# Nanobody Variants Against the PI3Kα Adaptor-Binding Domain

The target is the adaptor-binding domain (ABD) of human phosphatidylinositol 4,5-bisphosphate 3-kinase catalytic subunit alpha.

Target sequence: MPPRILVECLLPNGMIVTLECLREATLITIKHELFKEARKYPLHQLLQDESSYIFVSVTQEAEREEFFDETRRLCDLRLFQPFLKVIEPV

Starting nanobody, numbered sequentially along the chain: EVQLVESGGGLVQAGGSLRLSCAASGFTVSGSIMGWYRQAPGKQRVVVASILLTGTTHYPDSVKGRFTISRDNAKNTVYLQMNSLKPEDTAVYYCAKLELLEDLDFHWGQGTQVTVSS

Structure prediction before any mutation:
Amino acid sequence: MPPRILVECLLPNGMIVTLECLREATLITIKHELFKEARKYPLHQLLQDESSYIFVSVTQEAEREEFFDETRRLCDLRLFQPFLKVIEPV
Amino acid sequence: EVQLVESGGGLVQAGGSLRLSCAASGFTVSGSIMGWYRQAPGKQRVVVASILLTGTTHYPDSVKGRFTISRDNAKNTVYLQMNSLKPEDTAVYYCAKLELLEDLDFHWGQGTQVTVSS
Repeated sequence: MPPRILVECLLPNGMIVTLECLREATLITIKHELFKEARKYPLHQLLQDESSYIFVSVTQEAEREEFFDETRRLCDLRLFQPFLKVIEPV
Repeated sequence: EVQLVESGGGLVQAGGSLRLSCAASGFTVSGSIMGWYRQAPGKQRVVVASILLTGTTHYPDSVKGRFTISRDNAKNTVYLQMNSLKPEDTAVYYCAKLELLEDLDFHWGQGTQVTVSS
């Protein structure tokens, strides 16, 4: 049975939210859960709709990667660690 | 300015231990994502330990159970305890800070050589 893993997420408003995610969860699912969790806190009012944002992280080879394809699964990303930063592209 | 200065490398026999130190300045280690990487000759630099903002640690399978990352906030220093060393652990070891605010990129130390003889 694949375990759930803890993912630290940094939002553009400075919030850090930790999610328990299935290893096979897609980025779009993770983003939805992230913004759902963020709505519990007053600082969420500084955020745009989740569709305005993508995830960025670093790989095990210390390379920055922006994840435009949100159908990719967490387990397939080869992340340095389970950390995702939320950015507004361009 | 962010500076990272590694120390503690050297020559050790297989089965031995070393503790690497990374003295940080220009930022606080307690509020940062930090890691240790290594690079063997002719190979890519790869992660061997990381510590997240929450204090959670991660290791690749090749070193899990043998290497431990920790931080000492009072000294603004990050450590890598390396036990049960093997010749394949021979590499230059780099301390790294993951920059989060300006760009998602690393600040690197100069590196410290670890050589494990059989």

All structures and binding effects described here are predicted by computation, not measured.

## 1. L100→I

In the binder's CDR3, L100 rests against target L10 and F83 and makes a backbone hydrogen bond to K85. What does L100→I do to the starting design?

The variant ranks higher and becomes the template, the design on which further substitutions are made. Isoleucine keeps the same contacts, so they do not explain the gain, though its shape may suit this hydrophobic patch.

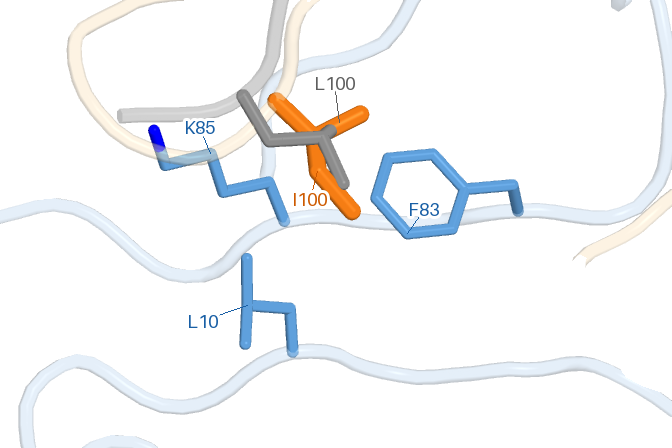
L100→I beside target L10, F83 and K85, with the old side chain gray, the new one orange and target residues blue. These views use one predicted model apiece and draw its polar contacts as dashes; only those that persist from model to model count as bonds in the text.

## 2. L53→F

L53 in CDR2 only grazes target E8 and I16. How does L53→F fare?

It ranks about level with the template and is not kept. Phenylalanine finds no steady partner. Elsewhere, contacts gained with target E61 and Q81 may offset those lost with E8 and F83.

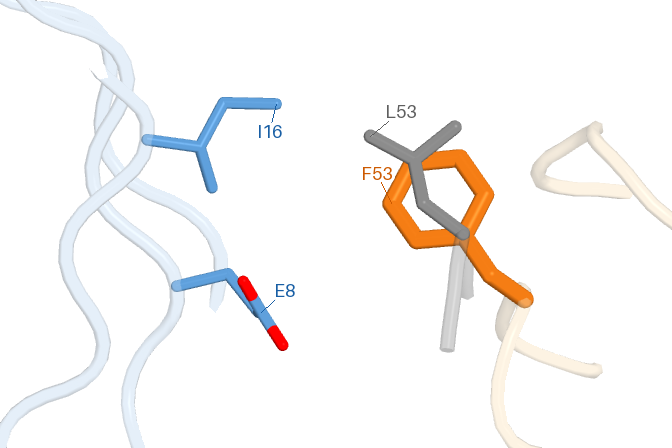
L53→F with target E8 and I16.

## 3. E102→F

The binder's E102, in CDR3, scarcely reaches target K85. What follows from E102→F?

The predicted effect is neutral, and the template stands. The ring makes equally little contact, suggesting that neither charge nor aromatic bulk contributes much here.

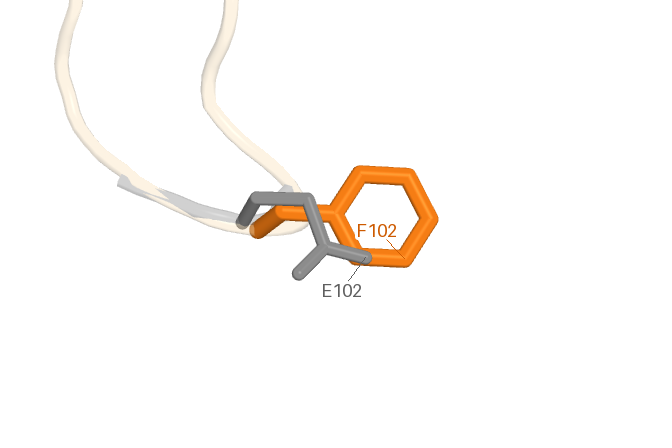
E102→F, with no target residue near enough to draw.

## 4. G31→T + I33→A + L52→D

In CDR1, G31 has no steady target contact and I33 leans on target F83, while L52 in CDR2 meets target E8, Q81 and P82. Where does G31→T + I33→A + L52→D rank?

It outperforms the template in silico, and all three substitutions carry forward. T31 still lacks a partner, A33 skims target Q81, and D52 lies against it. The binder's T54 loses its hydrogen bonds to target E8, but framework Y37 gains one to the backbone of target T59, along with contacts to Q60 and E61. That framework engagement may explain the gain, which cannot be assigned to one substitution.

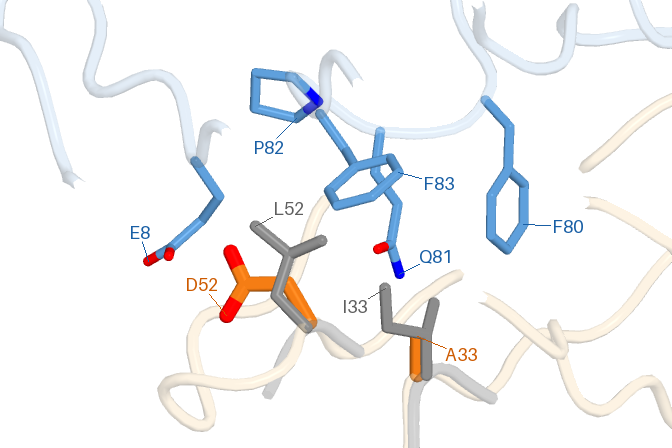
L52→D and I33→A with target E8, F80, Q81, P82 and F83.

## 5. A33→I + D52→N + F106→L

The binder's A33 and D52 both sit by target Q81, and its F106 in CDR3 covers target V58, A62 and F80. What is the effect of A33→I + D52→N + F106→L?

The combination is predicted to boost binding and becomes the template. I33 spans target F80, Q81 and F83, N52 touches target E8, and L106 retains target V58 and A62. The binder's T56 adds a backbone hydrogen bond to target Q81. Restoring hydrophobic bulk beside two target phenylalanines plausibly helps, although that change is not tested alone.

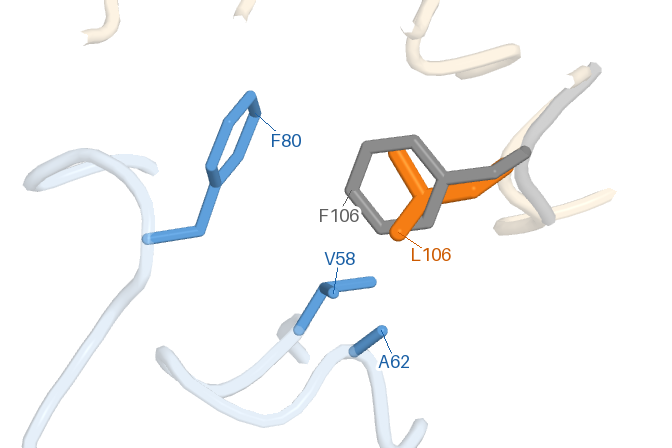
F106→L with target V58, A62 and F80.

## 6. L101→E

L101 in CDR3 makes only glancing contact with target K85. How does L101→E compare?

The ranking hardly moves, so leucine stays. Glutamate could in principle pair with the lysine, but it remains at the margin and forms no salt bridge.

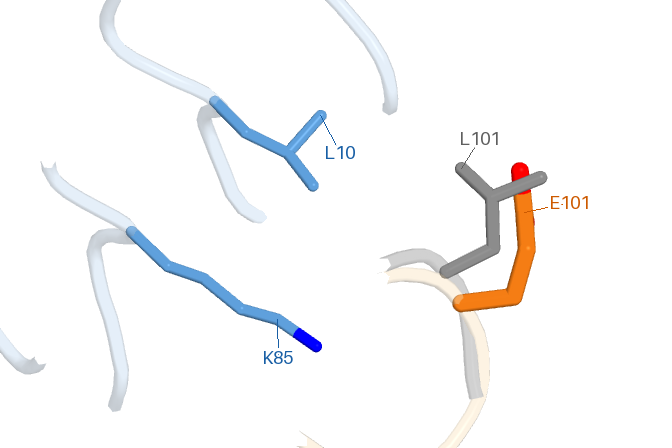
L101→E with target L10 and K85.

## 7. N52→L + L98→F + L106→I

The binder's N52 touches target E8, its L98 nestles among target V58, F80 and F83, and its L106 meets target V58 and A62. What happens with N52→L + L98→F + L106→I?

This variant ranks far worse and is dropped. Each new side chain reaches additional target residues, but the binding pose shifts. The binder's Y37 loses target T59 and A62, and its I33 loses target F80. Phenylalanine may be too bulky for position 98, though the other substitutions could share responsibility.

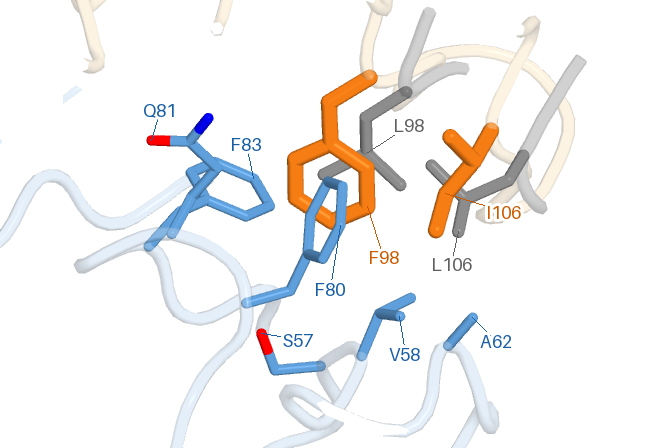
L98→F and L106→I with target S57, V58, A62, F80, Q81 and F83.

## 8. L53→R + L101→I + L106→Y

In the template, L53 lies against target E8, L101 brushes target K85, and L106 contacts target V58 and A62. What does L53→R + L101→I + L106→Y bring?

Predicted binding is essentially unchanged, and the template remains. R53 forms a salt bridge with target E8, I101 makes a backbone hydrogen bond to target K85, and Y106 extends to target F80. The loss of the hydrogen bond between binder Y37 and target T59 may cancel these gains.

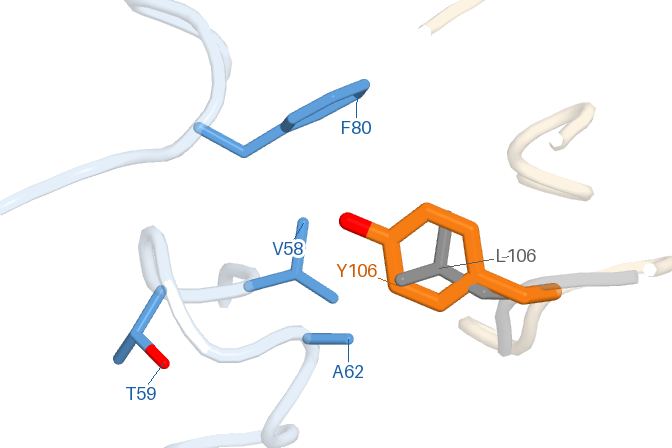
L106→Y with target V58, T59, A62 and F80.

## 9. L53→N + H58→M + I100→L

The binder's L53 contacts target E8, its H58 just reaches target Q81, and its I100 engages target L10, F83 and K85. How does L53→N + H58→M + I100→L perform?

It ranks slightly higher and is adopted. M58 settles against target Q81 and P82, N53 only grazes target E8, and L100 loses target L10. The binder's N52 gains a hydrogen bond to target Q81. Since isoleucine ranks above leucine at position 100 in variant 1, gains around Q81 may be outweighing a cost there.

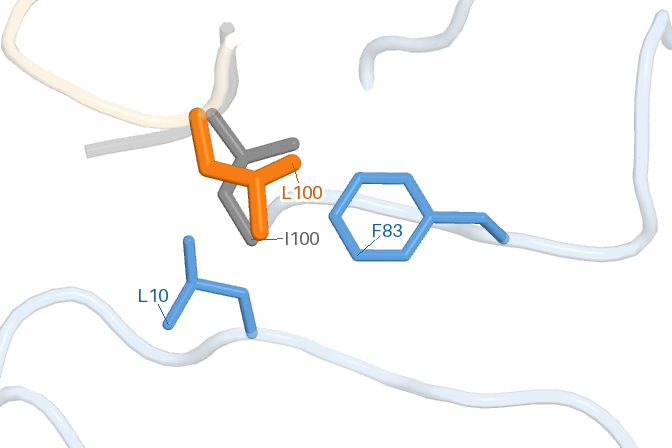
I100→L with target L10 and F83.

## 10. E102→P

The binder's E102 still has only marginal contact with target K85. What does E102→P do?

The predicted effect is positive, and proline joins the template. P102 makes a backbone hydrogen bond to target K85, and binder L100 regains target L10, although binder D103 loses its salt bridge with target R64. Phenylalanine makes no difference at this position, so proline probably helps by restricting the loop to a favorable shape.

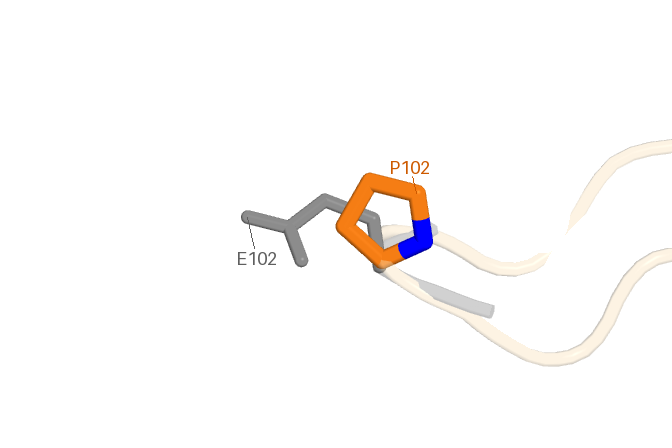
E102→P, with no target residue within drawing range.

## 11. T56→L + M58→Q + L104→S

In CDR2, T56 makes a backbone hydrogen bond to target Q81, and M58 now skims target L79, F80 and Q81. L104 in CDR3 lies across target V56, S57, V58, F83 and K85. What comes of T56→L + M58→Q + L104→S?

The variant ranks far lower and is discarded. It cannot be placed reliably on the target, so its contacts are unknown. A likely cause is that small, polar serine cannot cover the surface that L104 buries, though that substitution is not isolated.

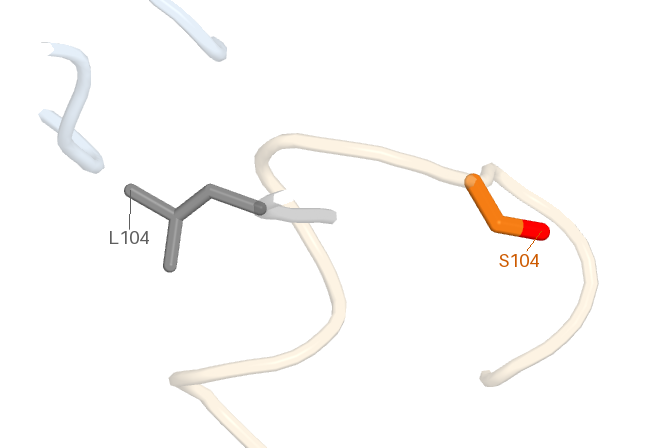
L104→S, with the template overlaid on the variant and no target residue near enough to draw.

## 12. N52→M + M58→Y + L100→I

The binder's N52 hydrogen-bonds to target Q81, its M58 brushes target L79 through Q81, and its L100 engages target L10, F83 and K85. Where does N52→M + M58→Y + L100→I land?

It underperforms in silico by a wide margin, leaving the template in place. M52 and Y58 both contact target Q81 and P82, while binder T56 loses its bond to Q81, I33 loses target F80 and L98 loses target F83. I100 keeps leucine's contacts and is favorable in variant 1, so crowding by the larger CDR2 side chains is the likelier cause.

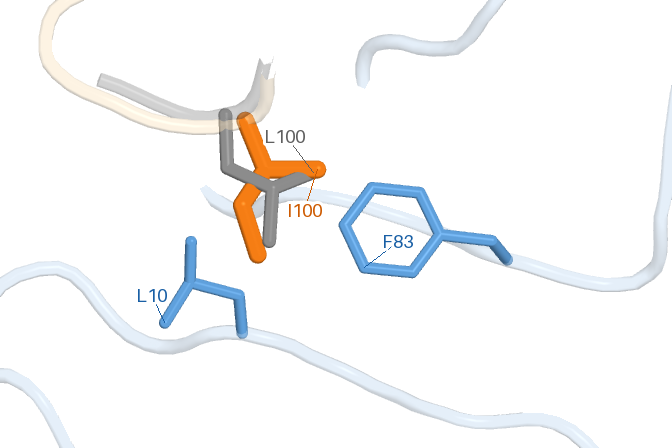
L100→I with target L10 and F83.

## 13. S50→F + T57→N + L98→F

The binder's S50 hydrogen-bonds to target Q81 and the backbone of F80. Its T57 grazes target Q81, and its L98 rests on target V58 and F83. How does S50→F + T57→N + L98→F turn out?

It is predicted to diminish binding sharply and is not retained. No dependable bound arrangement emerges. Phenylalanine cannot make serine's side-chain hydrogen bonds and probably does not fit in its place. L98→F also appears in the unfavorable variant 7, but is never tested alone.

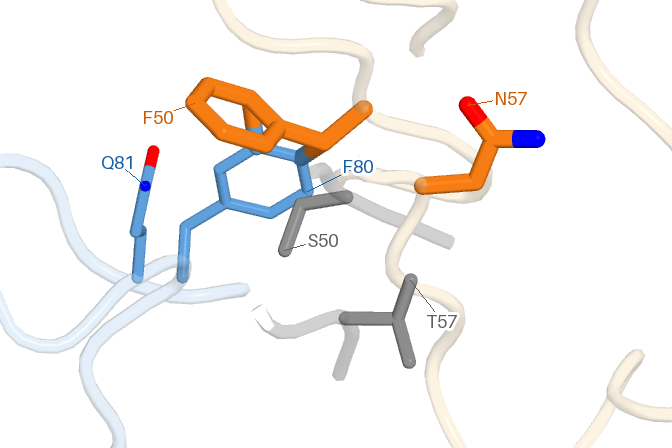
S50→F and T57→N with target F80 and Q81.

## 14. M34→D

M34 in CDR1 has only faint contact with target F80. What is the result of M34→D?

The variant ranks lower, so methionine stays. Aspartate touches F80 just as faintly, and mixed changes elsewhere offer no clear explanation. This position usually points into a nanobody's core, where a charge could disturb the support for the loops.

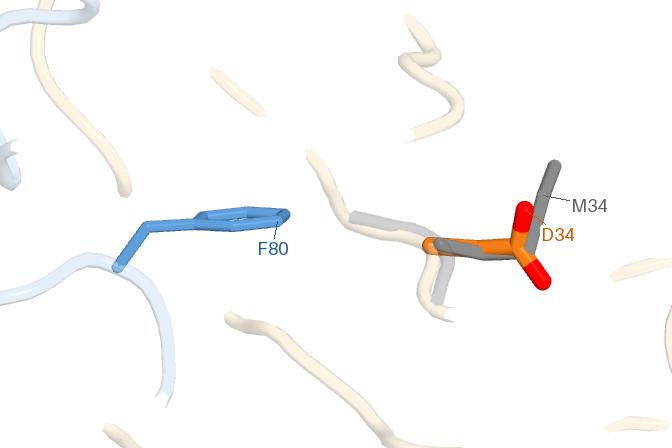
M34→D with target F80.

## The resulting design and the target's preferences

Variant 10 is the best overall and ranks far above the start. It carries G31→T + L52→N + L53→N + H58→M + E102→P + F106→L.

Final sequence: EVQLVESGGGLVQAGGSLRLSCAASGFTVSTSIMGWYRQAPGKQRVVVASINNTGTTMYPDSVKGRFTISRDNAKNTVYLQMNSLKPEDTAVYYCAKLELLPDLDLHWGQGTQVTVSS

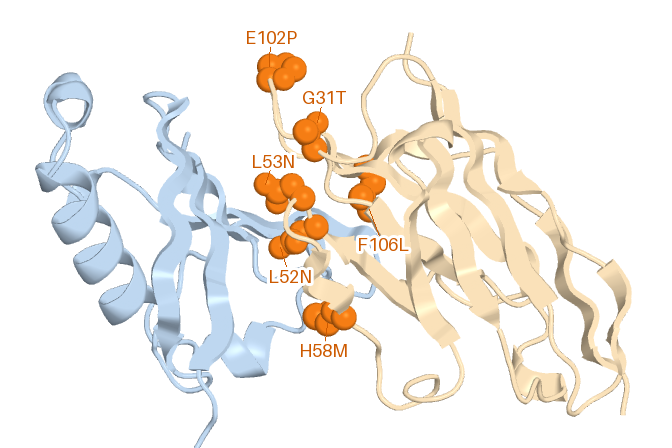
The whole final complex, with the target pale blue, the binder pale orange and side chains that differ from the start as orange spheres.

The predictions favor aliphatic side chains over the target's hydrophobic surface of L10, V58, A62, F80 and F83. On the binder, these are I33, L98, L104, L106 and isoleucine or leucine at 100, supported by framework Y37, V47 and W108. Proline is favored at binder position 102, where the CDR3 backbone bonds to target K85.

In CDR2, the predictions favor compact polar residues, with S50, N52 and T56 hydrogen-bonding to target Q81 and, in the final model, N53 to target E8. They disfavor aspartate at binder position 34, as well as combinations that enlarge 50, 52 or 98 or make 104 small and polar. Added contacts appear to be worth little when they displace existing ones.